The starting design was a helical minibinder of 92 residues, modeled against an acyl carrier protein from Streptomyces. All structures and binding effects described here were computed, and none has been tested by experiment.

Target sequence: MHTVYDHLVTVLTGKFEVGPEEIRPEVTLDELGLDSLAVTELLITLQDRWGVPLEPDDSAAGQSLRQLADAVQAHLAAAGQGSAGPGALP

Starting design: SNSRVDEILDEAEREFKRRAEKRGEKLERKLRAAADEDEEEAERKLRFFPYIFKLGLENMKEAKKKAKNAEEARAAKERILDKAFSLMDRLI

The binder met the target with its second and third helices. On the second, Phe48, Ile52 and Leu55 lay against a target surface that included Ser36, Leu37, Thr40 and Ile44. The binder's Arg47, Tyr51 and Lys54 engaged an acidic target loop running from Glu55 to Asp58, while its Arg44 reached the target's Gln47 and Pro53. From the third helix, Lys83 and Leu87 rested on the target's Leu37 and Glu41, respectively, and Arg90 formed a salt bridge with the target's Asp48.

The first step swapped Phe48 to Glu on the binder's second helix and gave a predicted gain. The phenylalanine had packed against the target's Thr40, Leu43, Ile44, Leu54 and Pro56. Glutamate kept only Pro56 but added a hydrogen bond to the target's Gln47. Elsewhere, binder Tyr51 gained a hydrogen bond to the backbone of target Asp58, and binder Arg79 a salt bridge to target Asp35. These polar links may have outweighed the lost packing. The variant became the current lead.

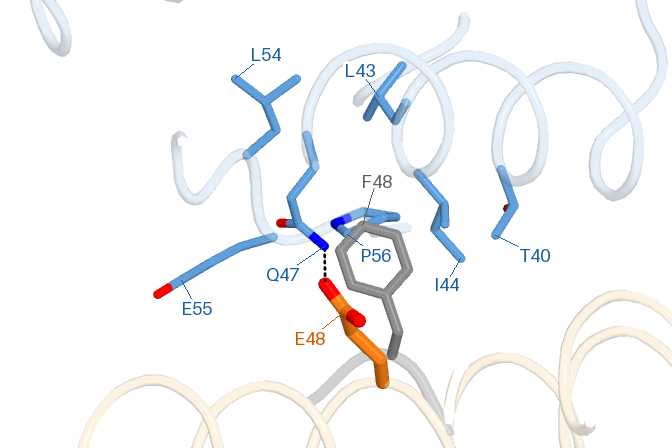
Phe48 to Glu, with the old side chain in gray, the new one in orange and target residues, including Ile44, Gln47 and Pro56, in blue. Only one of the repeated predictions is pictured each time, with dashes for its possible hydrogen bonds; a bond that most other predictions lack is treated as absent in the text.

Swapping Asn59 to Ile, further along that helix, brought a large predicted loss. Asparagine had hydrogen-bonded to the target's Ser36 and leaned on Leu37, whereas the variant could not be placed reliably on the target. Isoleucine's branched, nonpolar side chain cannot make that bond, a plausible cause.

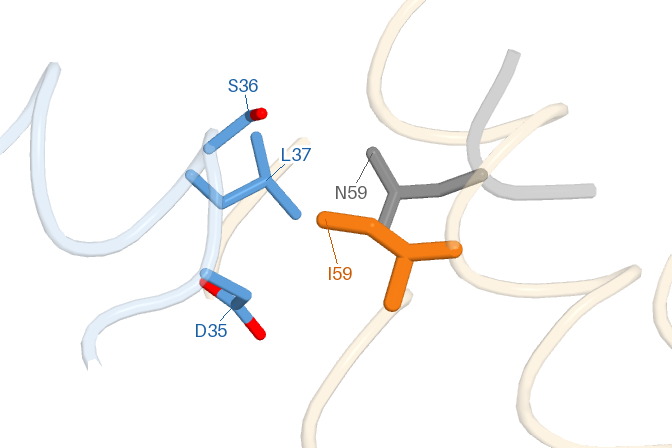
Asn59 to Ile beside the target's Asp35, Ser36 and Leu37.

A large predicted loss also followed Ile52 to Lys on the second helix. Isoleucine had only grazed the target's Thr40 and Ile44, yet lysine left no dependable model of the complex. Even a lightly contacting position may be too enclosed for a long, charged side chain.

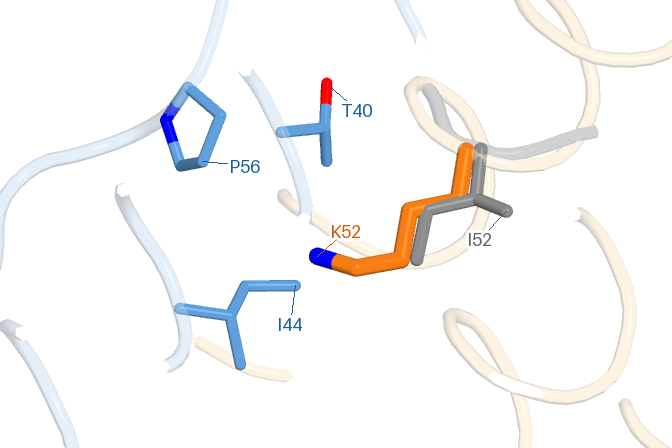
Ile52 to Lys, overlaid on the current lead's pose near the target's Thr40, Ile44 and Pro56.

On the third helix, Leu87 to Asn produced a large predicted loss. Leucine had rested against the target's Thr40 and Glu41, and with asparagine the binder's placement became uncertain. Polar residues have carbon surfaces too, and leucine probably covered them better than a small amide could.

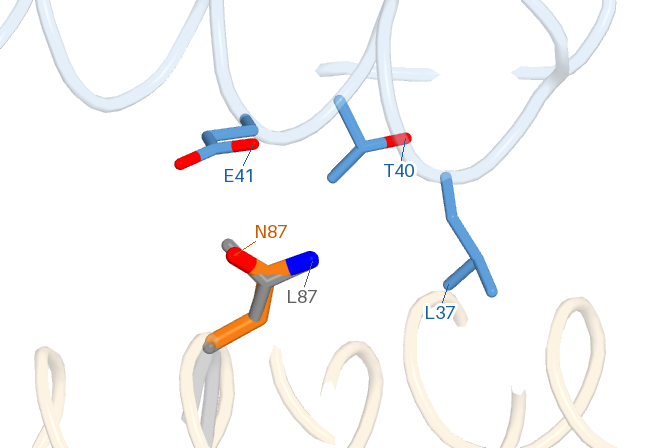
Leu87 to Asn, overlaid on the current lead's pose near the target's Leu37, Thr40 and Glu41.

Lys83 to Arg, one turn away, resulted in a predicted loss. Lysine had touched the target's Leu37 and both packed and formed a salt bridge with Glu41. Arginine stayed on Leu37 but paired with the target's Asp35 instead. Keeping the charge did not keep the partner, and Glu41 appeared to be the more useful one here.

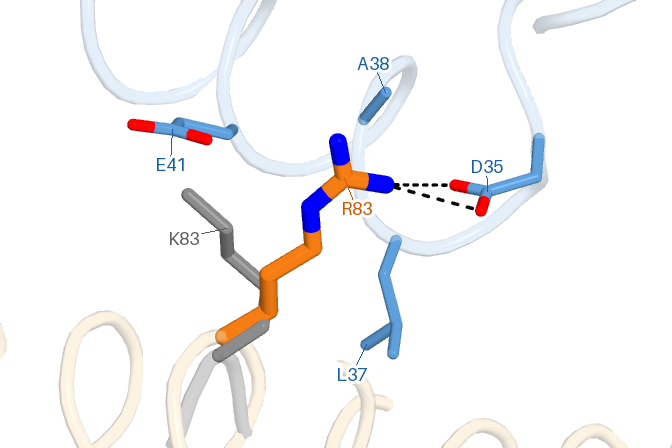
Lys83 to Arg among the target's Asp35, Leu37 and Glu41.

The next step changed Ile80 to Ser on the third helix, at a large predicted loss. Both side chains merely brushed the target's Leu37, but binder Asn59 lost its hydrogen bond to target Ser36, and binder Arg79 its salt bridge to target Asp35. Isoleucine's bulk may have held the two helices in position for those contacts.

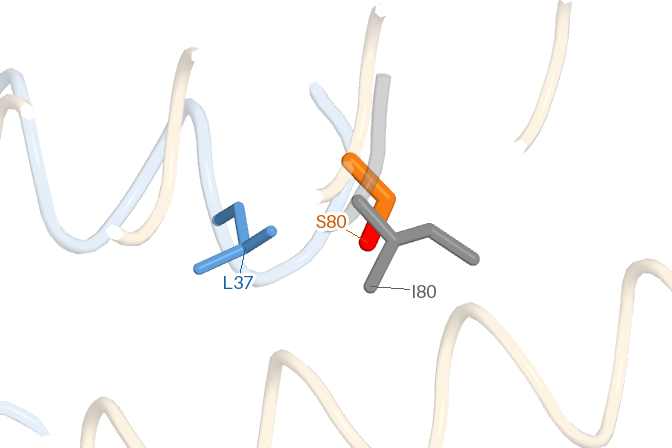
Ile80 to Ser near the target's Leu37.

Back on the second helix, Tyr51 to Phe led to a predicted loss. Tyrosine had hydrogen-bonded to the backbone of the target's Asp57 and Asp58 and to the Asp58 side chain. Phenylalanine still lay along this loop but made none of those bonds, suggesting that the hydroxyl added something packing could not replace.

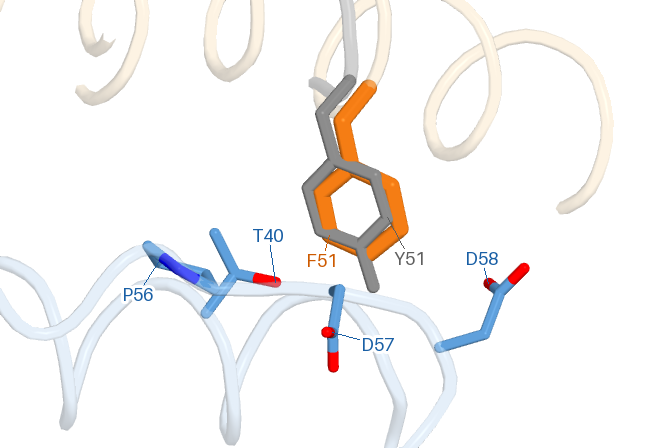
Tyr51 to Phe beside the target's Pro56, Asp57 and Asp58.

For Leu55 to Asn, on the same helix, the predicted loss was large. Leucine had covered the target's Ser36 and Leu37, and the variant found no convincing bound arrangement. A polar amide was probably a poor partner for the hydrophobic Leu37.

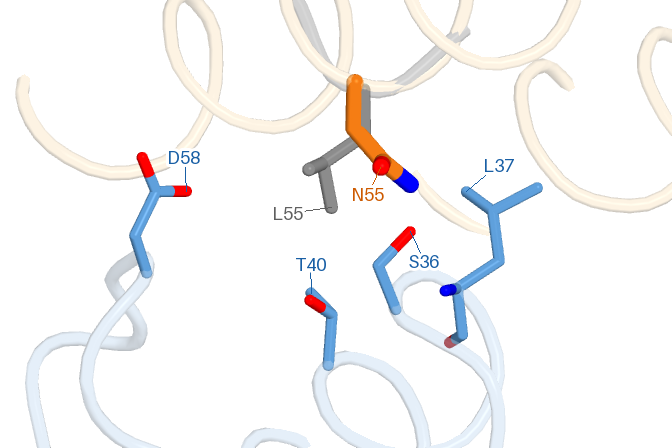
Leu55 to Asn, overlaid on the current lead's pose near the target's Ser36, Leu37 and Thr40.

Ala84 to Leu on the third helix likewise caused a large predicted loss. Alanine had scarcely reached the target's Leu37, while leucine packed against it, and the binder's Leu87 and Arg90 also gained packing. However, binder Leu55 lost its own contact with Leu37, and binder Tyr51 its bond to the backbone of target Asp58. The extra bulk may have pushed the second helix out of its preferred fit.

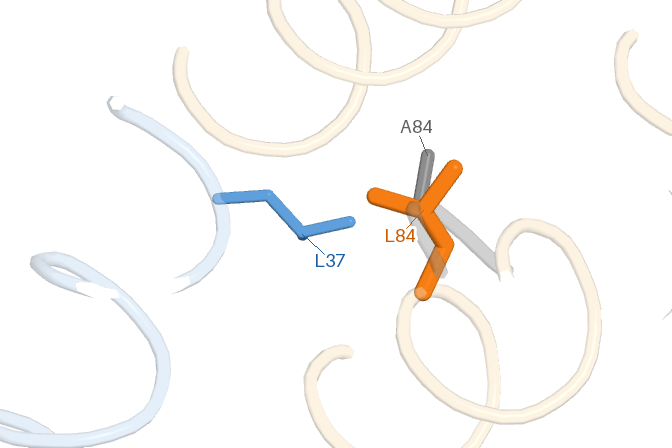
Ala84 to Leu next to the target's Leu37.

Changing Arg44 to Met on the second helix gave a predicted loss. Methionine preserved arginine's packing against the target's Gln47 and Pro53 but dropped the hydrogen bond to Gln47. That pointed to a role for arginine's polar, positively charged tip on this acidic target.

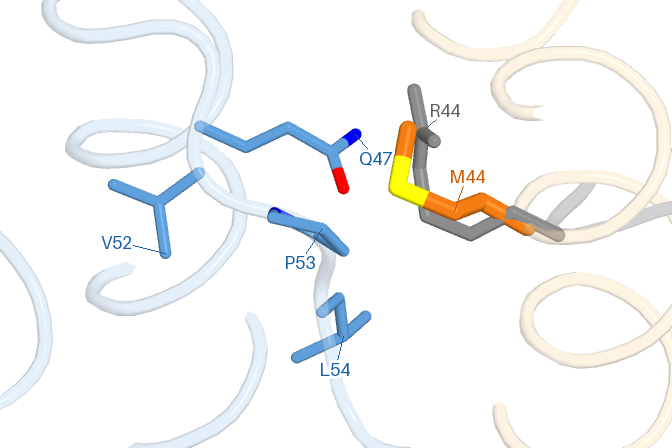
Arg44 to Met with the target's Gln47, Val52, Pro53 and Leu54.

Another swap at that position, Arg44 to Thr, was also a predicted loss. The short threonine made no lasting contact where arginine had reached the target's Gln47 and Pro53. Together, the two swaps suggested that the site preferred length combined with a charged or hydrogen-bonding end.

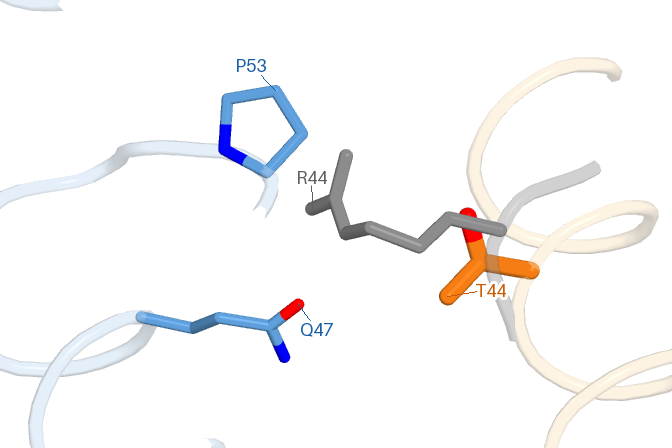
Arg44 to Thr near the target's Gln47 and Pro53.

Phe85 to Leu on the third helix yielded a predicted gain. Neither residue touched the target consistently, so the contacts did not explain the result, although a better fit within the binder was possible. The current lead now carried Glu48 and Leu85.

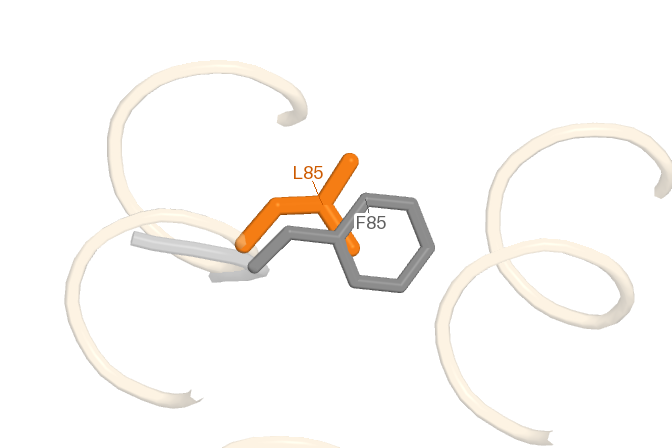
Phe85 to Leu, with no target residue near enough to show.

With Tyr51 to His on the second helix came a large predicted loss. Histidine retained contact with the target's Pro56 but gave up the packing on Asp57 and all of tyrosine's hydrogen bonds to the loop. Phenylalanine had kept the packing and cost less, so both ring size and the hydroxyl seemed to matter.

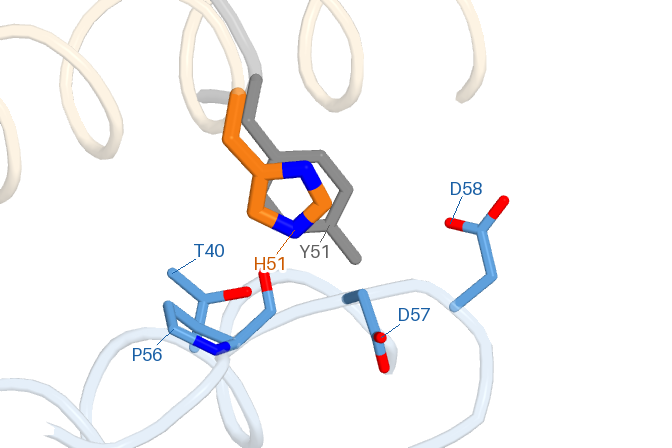
Tyr51 to His beside the target's Pro56, Asp57 and Asp58.

On the first helix, Arg14 to Lys left predicted binding essentially unchanged. Neither side chain had a stable contact with the target, and both were positively charged, consistent with a neutral result. The swap was not kept.

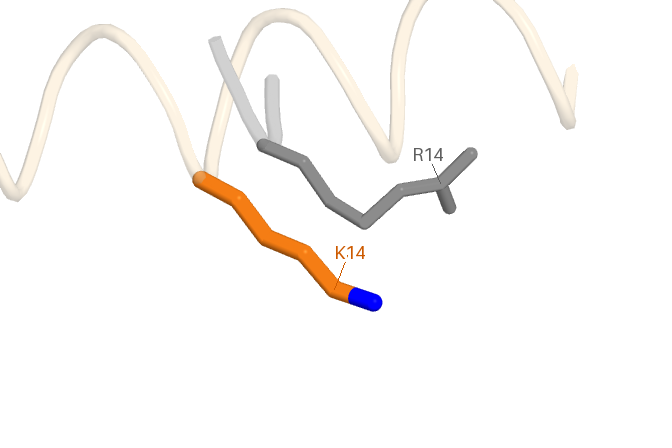
Arg14 to Lys, with no target residue within drawing range.

Swapping Lys54 to Asn on the second helix registered a predicted loss. Lysine had formed a salt bridge with the target's Asp58, while the shorter, neutral asparagine held no contact. The binder's Glu48 and Tyr51 also lost hydrogen bonds, to target Gln47 and the Asp58 backbone respectively. Added third-helix packing and the separation of binder Glu58 from the like-charged target Asp58 apparently did not compensate.

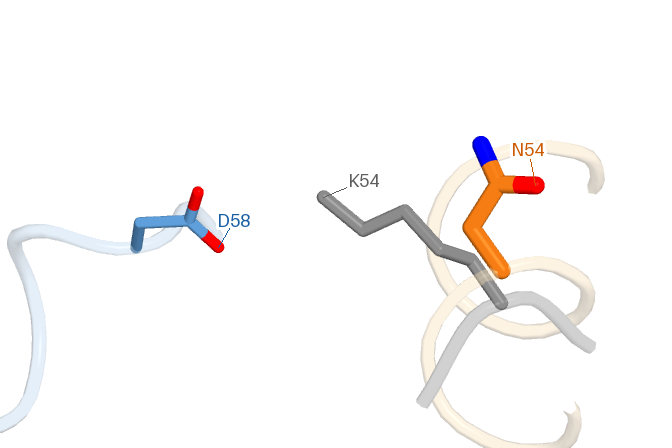
Lys54 to Asn near the target's Asp58.

Pro50 to Gly, also on the second helix, delivered a predicted gain. Neither residue engaged the target steadily, but other contacts shifted. The binder's Arg44 and Arg47 settled against target Glu55, and its Lys83 against target Glu41, while its Arg44 and Leu55 stopped packing against target Gln47 and Thr40, respectively. Proline tends to distort helices, so its removal may have let this one sit more comfortably. The swap joined the current lead.

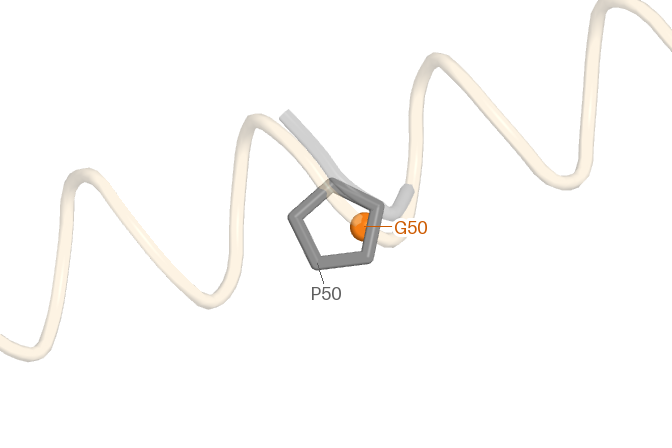
Pro50 to Gly, with no target residue close enough to appear.

The best design overall combined Phe48 to Glu, Phe85 to Leu and Pro50 to Gly. It showed a large predicted gain over the start, with a confidently modeled interface.

Final design: SNSRVDEILDEAEREFKRRAEKRGEKLERKLRAAADEDEEEAERKLREFGYIFKLGLENMKEAKKKAKNAEEARAAKERILDKALSLMDRLI

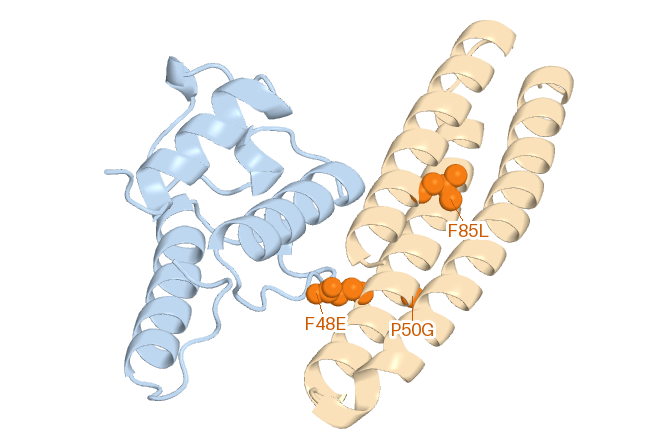
The final complex, with the target in pale blue, the binder in pale orange and the changed positions 48, 50 and 85 as orange spheres.

Taken together, the predictions favored a binder that met the target's acidic loop with hydrogen bonds and positive charge: Tyr51 on the target's Asp57 and Asp58, Lys54 paired with Asp58, and Arg44 and Arg47 beside the target's Glu55. Nearby, binder position 48 did better as a glutamate bonded to target Gln47 than as a phenylalanine. Along the target's helix from Ser36 to Glu41, they favored the binder's hydrophobic Leu55 and Leu87, flanked by Asn59 bonding to target Ser36 and Lys83 pairing with target Glu41. Supporting positions in the binder suited nonpolar Ile52 and Ile80, a small Ala84, leucine at 85 and glycine rather than proline at 50. The changes to avoid, by these predictions, were polar or charged residues at binder positions 52, 55, 80 and 87, added bulk at 84, and swaps that removed or redirected the polar contacts at 51, 54, 59 and 83.